# Mutations in an antibody Fv modelled against the lysine biosynthesis protein LysW

Target, LysW from Chloroflexota: MAKGYCPECDVTINLGKSPRKRQRVTCFKCGSQLEVVELSPIRLDWAYDDDPGVGIDDEFDREQSEY

Starting antibody Fv: VH: EVQLVESGAEVKKPGSSVKVSCKASGDTFDGYSISWVRQAPGQGLEWMGGIIPVGGTANYAQKFQGRVTITADESTSTAYMELSSLRSEDTAVYYCARDNLRYEGNQLGYGALDVWGQGTTVTVSS VL: QSALTQPASVSGSLGQSVTISCTGSSSNIGGYGYVSWYQQHPGKAPNLMIYDDDRSSGVSNRFSGSKSGNTASLTISGLQAEDEADYYCSSYTSSGILVFGGGTKLTVL

Backbone model:
Amino acid sequence: MAKGYCPECDVTINLGKSPRKRQRVTCFKCGSQLEVVELSPIRLDWAYDDDPGVGIDDEFDREQSEY
Amino acid sequence: EVQLVESGAEVKKPGSSVKVSCKASGDTFDGYSISWVRQAPGQGLEWMGGIIPVGGTANYAQKFQGRVTITADESTSTAYMELSSLRSEDTAVYYCARDNLRYEGNQLGYGALDVWGQGTTVTVSS
Amino acid sequence: QSALTQPASVSGSLGQSVTISCTGSSSNIGGYGYVSWYQQHPGKAPNLMIYDDDRSSGVSNRFSGSKSGNTASLTISGLQAEDEADYYCSSYTSSGILVFGGGTKLTVL
Repeated sequence: MAKGYCPECDVTINLGKSPRKRQRVTCFKCGSQLEVVELSPIRLDWAYDDDPGVGIDDEFDREQSEY
Repeated sequence: EVQLVESGAEVKKPGSSVKVSCKASGDTFDGYSISWVRQAPGQGLEWMGGIIPVGGTANYAQKFQGRVTITADESTSTAYMELSSLRSEDTAVYYCARDNLRYEGNQLGYGALDVWGQGTTVTVSS
Repeated sequence: QSALTQPASVSGSLGQSVTISCTGSSSNIGGYGYVSWYQQHPGKAPNLMIYDDDRSSGVSNRFSGSKSGNTASLTISGLQAEDEADYYCSSYTSSGILVFGGGTKLTVL
């Protein structure tokens, strides 16, 4: 089974058999919004959906900038 | 390596309650749930319920709803199962077991019982 | 009252293969939940052998699991005397309830 760790609280996050890059998960312990950024080994990072603190620079999130 | 160590055997009268403890050593409860499974003499395995110790969320099999209370203490890495209103048919070995929590997409789900306690024998006799 | 149906007993000779079946429904095996298999020797706690089609750590490659529709199977090849035990399947329902099969006693002849 593929395991990663929450970058905020370091809890073990088991991603099951078929994790996908950019898969979104919410940490069950601390509620952080995360995404899978690497598969081998599994690495989780904070999901970069929205940047309200720098919302005027939507280019920071490449998926959003492609709208 | 994780081990689950359960409290000792109990002999109880009908109508009383029993509380069994399950202490995790070698790791924390972090990233796991604890299930309670019982086995009456000569019978199969029966899931009673479980708890995710982080956040304290418990879930119970319908058969035991109202009679079983499952709790956990993160600071001591110990889970508890209390069964009330004991009857002779509650005579069984009570196991605690660790479930390796896992995600299905972005939702937290369950895995399998990968580590088992040695079992606690509870005998209910008049 | 098992939600999962297993044969009460199976037998095989040393060196042979056996298959233990586990039949549920679309609310468990046939749908959401992965199937797990546990081995239990007399007087001992159960031991996880298979989760879905993955062997638990230290489990011999003689043990394999498979699933088709509402039915899962545990296959044990090259039977050894130590394989004589009770075997239980399990699956979670969509509501997060864990269900076990009734168990299968494996006799090695």

Antibody residues carry the prefix H: (heavy chain) or L: (light chain), and unprefixed residues belong to LysW. Numbering is sequential along each chain and follows no antibody scheme. All structures and binding effects described here were computed, not measured.

The site centered on LysW strand residues Ile13 to Gly16 and Gln23 to Cys27, with the adjoining loop residues Lys17, Phe28 and Lys29. In the starting design, H:Tyr103 of CDR-H3 lay against Ile13, Val25 and Thr26, while H:Arg102 touched Asn14. H:Val54 and H:Leu108 met the Phe28 ring. Salt bridges joined H:Asp30 to Lys29, and L:Asp53 and L:Asp54 to Lys17. Each trial modified the best design so far, called the incumbent, and was compared with it.

## Trial 1: H:Arg102→Glu

H:Arg102→Glu was predicted to strengthen binding. At this CDR-H3 position, arginine had touched only Asn14, whereas glutamate also reached Gly16. Nearby, H:Asn106 gained packing against Val25 and hydrogen bonds to Thr26. Removing a long, positive side chain may have helped the loop settle onto a lysine-bearing surface. The variant became the incumbent.

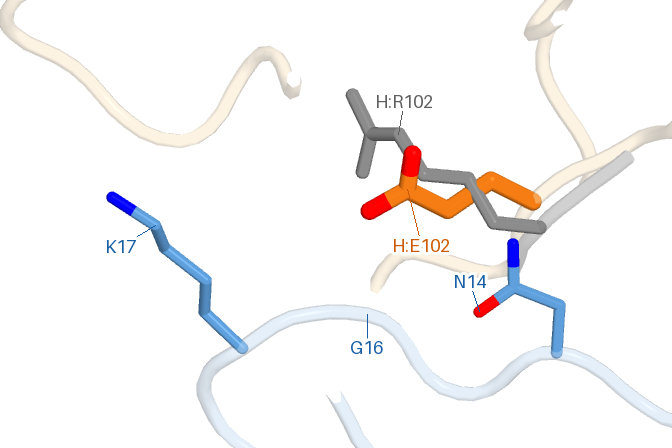
H:Arg102→Glu is shown with the old side chain in gray, the new one in orange, and target residues Asn14, Gly16 and Lys17 in blue. Here and below, any dashes link polar atoms that lie close in one sampled model; the description keeps to bonds found in a majority of the models.

## Trial 2: H:Gly105→His

H:Gly105→His came out far behind in the prediction and was discarded. The backbone of this CDR-H3 glycine had hydrogen-bonded to Gln23, and the variant could not be placed reliably on the target. A bulky ring may fit poorly where the loop runs so close to LysW.

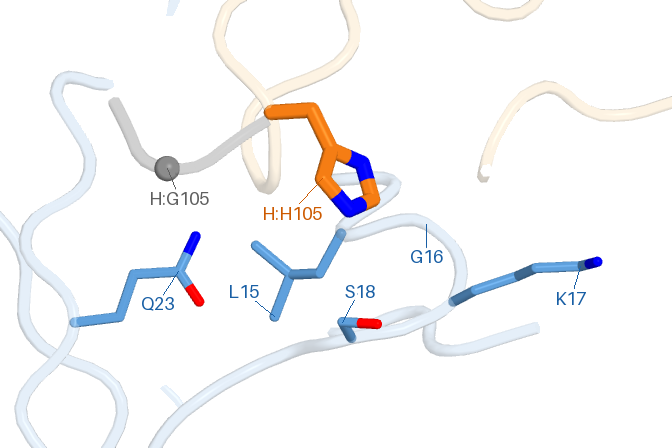
H:Gly105→His is overlaid on the earlier design's pose, beside Leu15 to Ser18 and Gln23.

## Trial 3: H:Val54→Ile + H:Asn100→Glu

H:Val54→Ile + H:Asn100→Glu was computed to be strongly favorable. In CDR-H2, the larger isoleucine rested on Phe28 as valine had. In CDR-H3, H:Asn100 had lacked a stable target contact, but glutamate formed a salt bridge with Lys3. H:Asp30 also gained packing against Phe28 and Lys29 and recovered its starting salt bridge. Charge pairing and fuller hydrophobic contact were both plausible contributors, although neither mutation was tested alone. Both were carried forward.

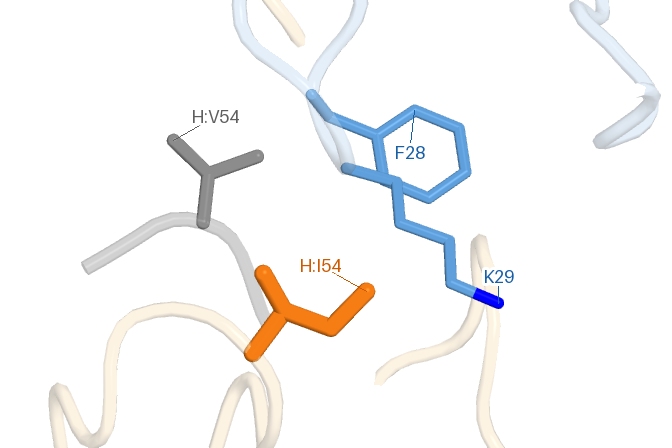
H:Val54→Ile is shown with Phe28 and Lys29, the old binder overlaid on the new pose.

## Trial 4: H:Glu102→Arg

H:Glu102→Arg was predicted to weaken binding. Arginine kept the contact with Asn14 but not that with Gly16. H:Asp30 and H:Leu108 both lost their packing against Phe28, and the H:Leu101 backbone lost a hydrogen bond to Asn14. In agreement with trial 1, arginine here appeared to unsettle contacts beyond its own, and glutamate was retained.

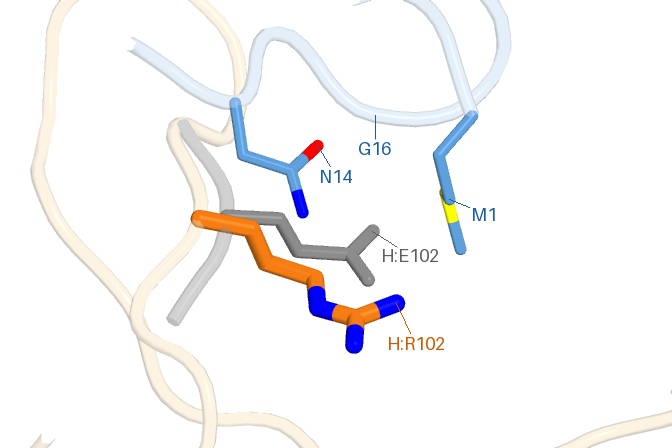
H:Glu102→Arg is shown with Met1, Asn14 and Gly16.

## Trial 5: H:Leu108→Tyr + L:Tyr34→Phe

H:Leu108→Tyr + L:Tyr34→Phe was predicted to be highly deleterious. The CDR-H3 leucine had lain against Phe28, while the CDR-L1 tyrosine had only grazed Lys17. No dependable binding arrangement emerged for the variant. Crowding of Phe28 by the larger side chain was one possible cause, but it could not be separated from the loss of the light-chain hydroxyl. Neither mutation was kept.

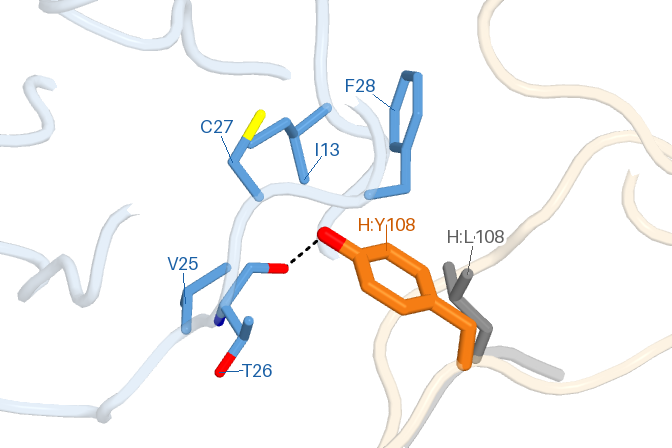
H:Leu108→Tyr is shown with Ile13 and Val25 to Phe28.

## Trial 6: L:Tyr51→Ala + L:Asp54→Gly

With L:Tyr51→Ala + L:Asp54→Gly, binding was predicted to weaken sharply. The framework tyrosine had contacted Met1, and the CDR-L2 aspartate had formed a salt bridge with Lys17. The mutations removed both the ring and the charge, and the variant's placement was uncertain. Either loss, or added flexibility from glycine, could have been responsible. The incumbent stood.

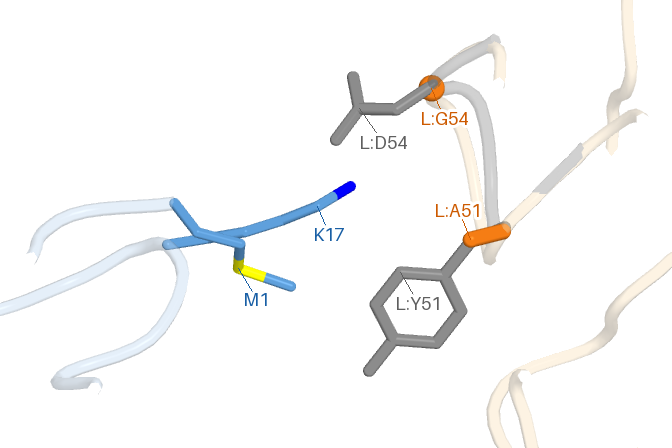
L:Tyr51→Ala + L:Asp54→Gly is overlaid on the earlier design's pose, beside Met1 and Lys17.

## Trial 7: H:Leu101→Tyr + H:Tyr103→Phe

H:Leu101→Tyr + H:Tyr103→Phe was computed to be very unfavorable and was dropped. Both original residues had hydrogen-bonded to Asn14 through their backbones. H:Tyr103 had also nestled among Ile13, Leu15, Val25 and Phe28 and bonded to the backbone of Thr26 and Phe28. Phenylalanine lacks the hydroxyl that presumably made the latter bonds. However, the variant gave no trustworthy complex, and the added bulk at H:101 may also have mattered.

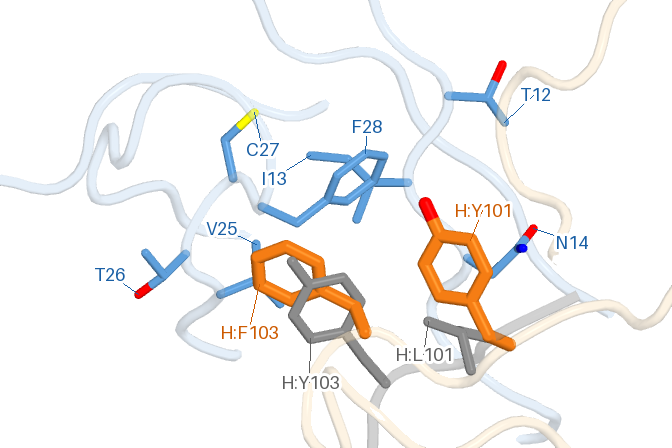
H:Leu101→Tyr + H:Tyr103→Phe is shown with Thr12 to Asn14 and Val25 to Phe28.

## Trial 8: H:Leu101→Asn

H:Leu101→Asn was predicted to be very harmful and was not kept. Leucine's contact had been a backbone hydrogen bond to Asn14, which asparagine could in principle also make, yet the variant found no well-defined position on LysW. The contacts did not explain this result; the hydrophobic side chain may have supported the shape of CDR-H3.

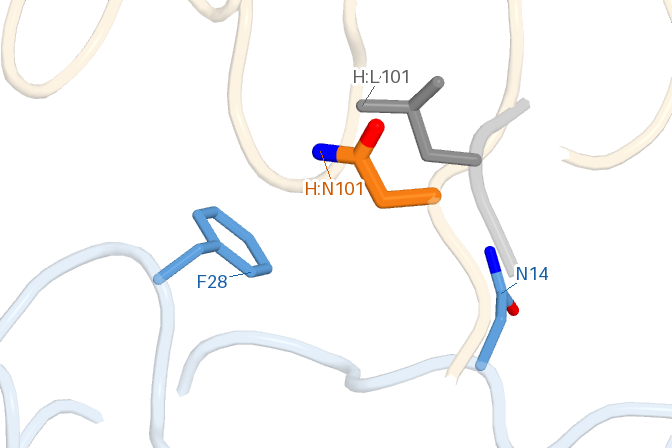
H:Leu101→Asn is shown with Asn14 and Phe28.

## Trial 9: H:Asn106→His + H:Leu108→Val

In the prediction, H:Asn106→His + H:Leu108→Val came out far behind. H:Asn106 had lain along Arg24 and Val25 and hydrogen-bonded to the backbone and side chain of Thr26, while H:Leu108 had met Phe28. The new complex was too uncertain to interpret. Histidine may have disturbed the bonding geometry and valine may have been too short, but this trial could not apportion the effect. Both were discarded.

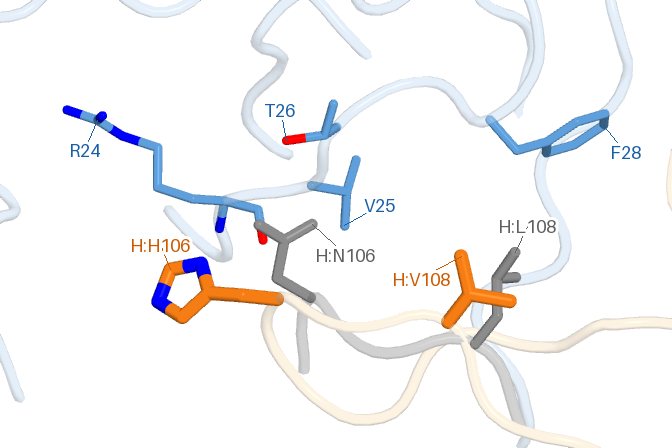
H:Asn106→His + H:Leu108→Val is shown with Arg24, Val25, Thr26 and Phe28.

## Trial 10: H:Gly55→Phe

H:Gly55→Phe was predicted to be beneficial. This CDR-H2 glycine had made no persistent contact with LysW, and the new ring only brushed Phe28. Extra nonpolar cover beside Phe28 may have helped, although so light a contact did not fully explain the gain. The mutation joined the incumbent.

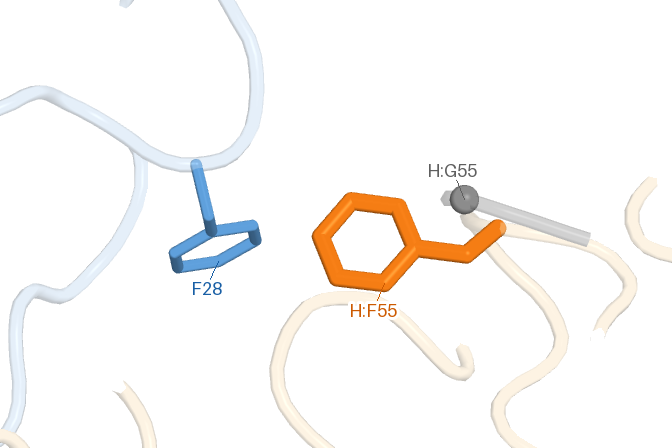
H:Gly55→Phe is shown with Phe28.

## Trial 11: H:Glu100→Trp

H:Glu100→Trp was predicted to be neutral. Glutamate's salt bridge with Lys3 and contact with Asn14 gave way to tryptophan packing against Met1. L:Asp52 gained a contact with Lys17, while H:Leu101 lost its bond to Asn14. The new packing apparently offset the losses, suggesting that the Lys3 salt bridge was replaceable. The incumbent kept glutamate.

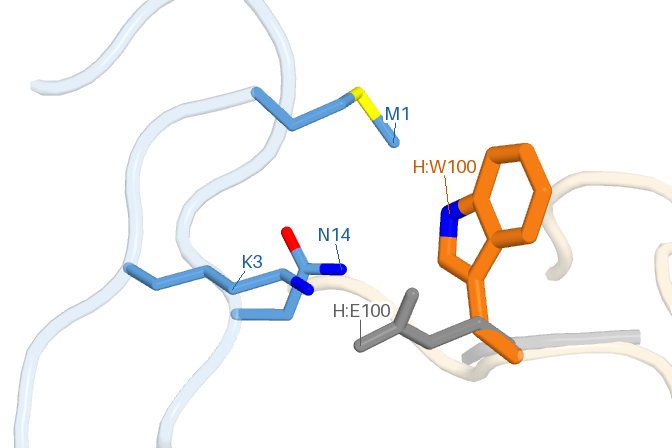
H:Glu100→Trp is shown with Met1, Lys3 and Asn14.

## Trial 12: H:Glu102→His

H:Glu102→His came out about level in the prediction and was not adopted. Histidine touched Asn14 and Gly16, as glutamate had. H:Phe55 settled against Phe28, and H:Glu100 exchanged its packing with Asn14 for a hydrogen bond. A negative charge thus seemed unnecessary at H:102, where reaching Gly16 or avoiding arginine may have mattered more.

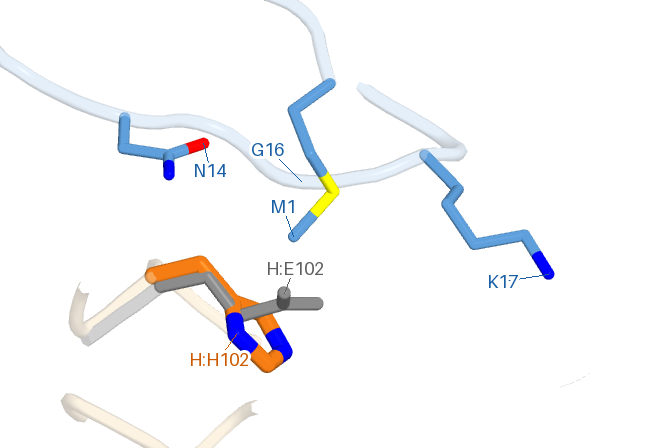
H:Glu102→His is shown with Met1, Asn14, Gly16 and Lys17.

## Trial 13: H:Gly105→Asp

H:Gly105→Asp was predicted to be harmless but brought no clear gain. Aspartate preserved the backbone bond to Gln23 and added a salt bridge with Arg20, whose benefit may have been cancelled by the cost of desolvating the charges. The position could evidently accept a side chain smaller than histidine, though the incumbent retained glycine.

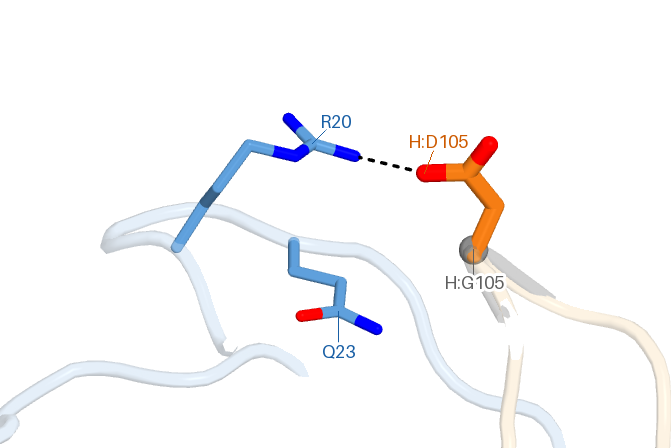
H:Gly105→Asp is shown with Arg20 and Gln23.

## Trial 14: H:Leu108→Val

On its own, H:Leu108→Val was predicted to weaken binding greatly. Unlike leucine, valine did not hold contact with Phe28, and H:Asn106 lost its bond to the Thr26 side chain. Closer packing of H:Phe55 against Phe28 did not compensate. Leucine's reach therefore appeared important, and this mutation alone could have accounted for trial 9. Leucine stayed.

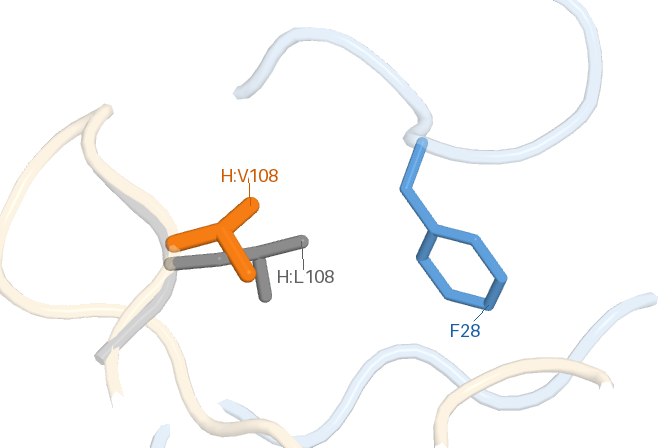
H:Leu108→Val is shown with Phe28.

## Trial 15: H:Ile54→Asp

H:Ile54→Asp was computed to be neither favorable nor unfavorable. Isoleucine had rested against Phe28 and Lys29; aspartate still touched Phe28 and formed a salt bridge with Lys29. H:Glu74 also paired with that lysine, and H:Phe55 closed onto Phe28. Charge pairing seemed able to substitute for nonpolar contact here. The incumbent was unchanged.

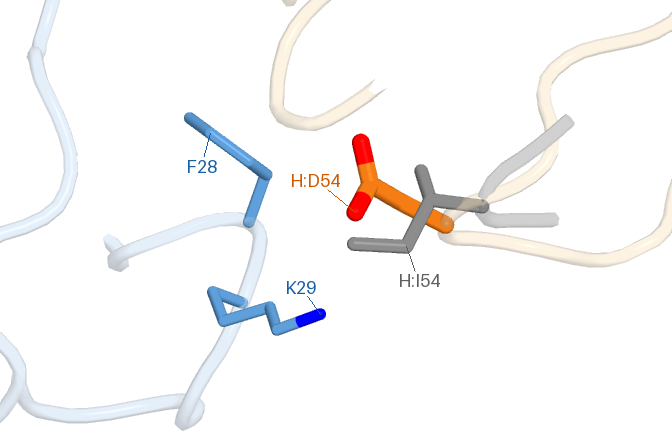
H:Ile54→Asp is shown with Phe28 and Lys29.

## Trial 16: H:Asn106→Pro

H:Asn106→Pro was predicted to be strongly deleterious and was rejected. Asparagine's packing along Arg24 to Thr26 and its hydrogen bonds to Thr26 were reduced to a glancing contact with Arg24, although H:Phe55 gained packing against Phe28. Proline has no hydrogen-bond donor and restricts the backbone, which probably kept the loop from engaging this strand.

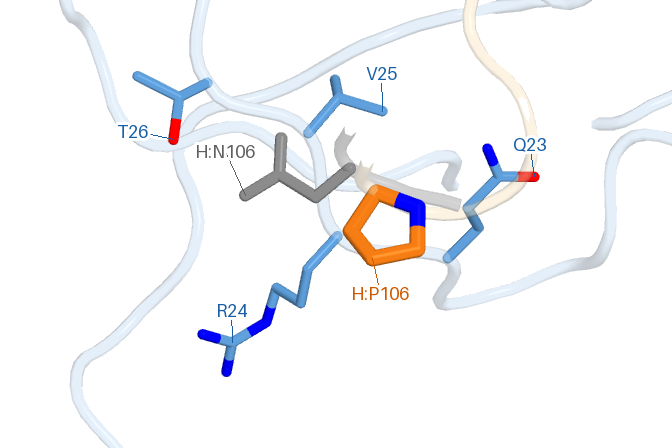
H:Asn106→Pro is shown with Gln23 to Thr26.

## Trial 17: H:Tyr103→Met

H:Tyr103→Met came out far behind the incumbent in the prediction. Methionine kept the backbone bond to Asn14 and contacts with Ile13, Val25 and Phe28, but lost Leu15 and the bonds to the Thr26 and Phe28 backbone. The antibody shifted, with H:Glu102 reaching Met1, H:Gly105 releasing Gln23, and H:Asn106 leaving Arg24 and Val25. Hydrophobicity alone seemed insufficient to anchor the loop, and tyrosine was retained.

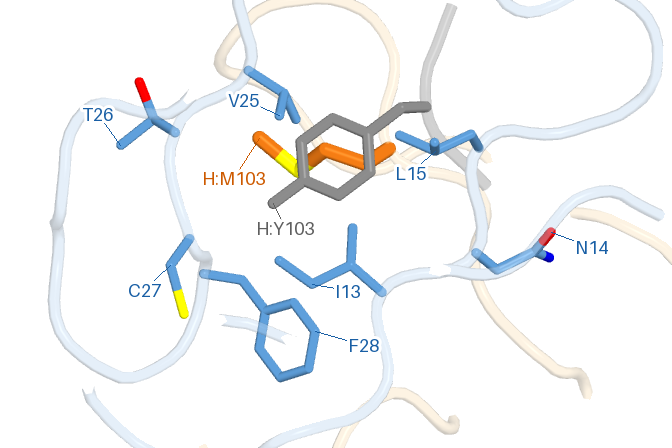
H:Tyr103→Met is shown with Ile13 to Leu15 and Val25 to Phe28.

## Trial 18: H:Asn106→Leu

H:Asn106→Leu was computed to be highly unfavorable and was set aside. The variant had no convincing orientation on LysW. Leucine resembles asparagine in size and branching, but its side chain cannot hydrogen-bond to Thr26. Together with the proline result, this suggested a need for the polar amide.

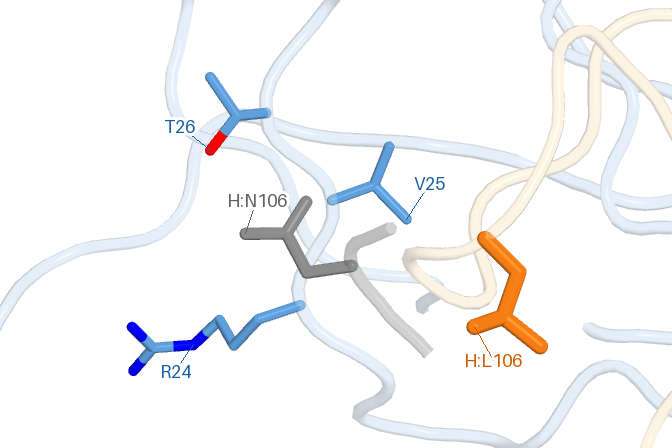
H:Asn106→Leu is overlaid on the earlier design's pose, beside Arg24, Val25 and Thr26.

## H:Val54→Ile + H:Gly55→Phe + H:Asn100→Glu + H:Arg102→Glu

The best design overall was the incumbent from trial 10, which carried these four mutations. It came out far ahead of the starting design in the prediction, and its interface was modelled with moderate confidence.

Final design: VH: EVQLVESGAEVKKPGSSVKVSCKASGDTFDGYSISWVRQAPGQGLEWMGGIIPIFGTANYAQKFQGRVTITADESTSTAYMELSSLRSEDTAVYYCARDELEYEGNQLGYGALDVWGQGTTVTVSS VL: QSALTQPASVSGSLGQSVTISCTGSSSNIGGYGYVSWYQQHPGKAPNLMIYDDDRSSGVSNRFSGSKSGNTASLTISGLQAEDEADYYCSSYTSSGILVFGGGTKLTVL

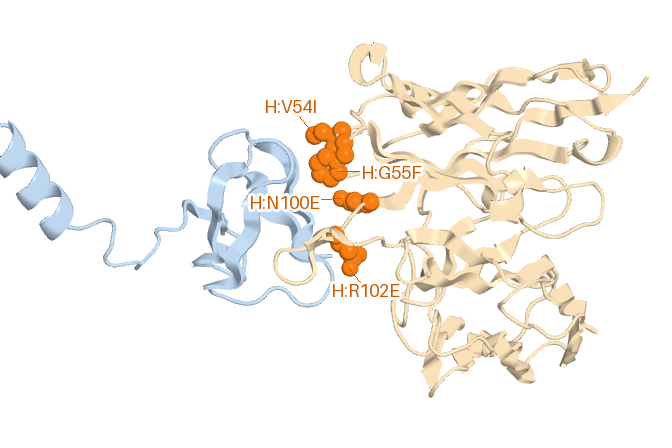
The whole final complex is shown with LysW in pale blue, the antibody in pale orange, and side chains that differ from the start as orange spheres.

## What the predictions favored against LysW

The predictions favored an interface carried by CDR-H3. Its core was a tyrosine at H:103 that combined ring packing with bonds to the target backbone, an asparagine at H:106 bonded to Thr26, and a leucine at H:108 long enough to reach Phe28. Leucine at H:101 and phenylalanine at H:55 were also preferred, for less evident reasons. Around this core, acidic side chains met target lysines: H:Asp30 paired with Lys29, H:Glu100 with Lys3, and L:Asp52, L:Asp53 and L:Asp54 with Lys17.

Several positions accepted alternatives without predicted gain: tryptophan for glutamate at H:100, histidine for glutamate at H:102, and aspartate for isoleucine at H:54 or glycine at H:105. The predictions argued against asparagine at H:101, arginine at H:102, methionine at H:103, histidine at H:105, proline or leucine at H:106, and valine at H:108. Also disfavored, though tested only as pairs, were H:Leu108→Tyr + L:Tyr34→Phe, H:Leu101→Tyr + H:Tyr103→Phe, and L:Tyr51→Ala + L:Asp54→Gly.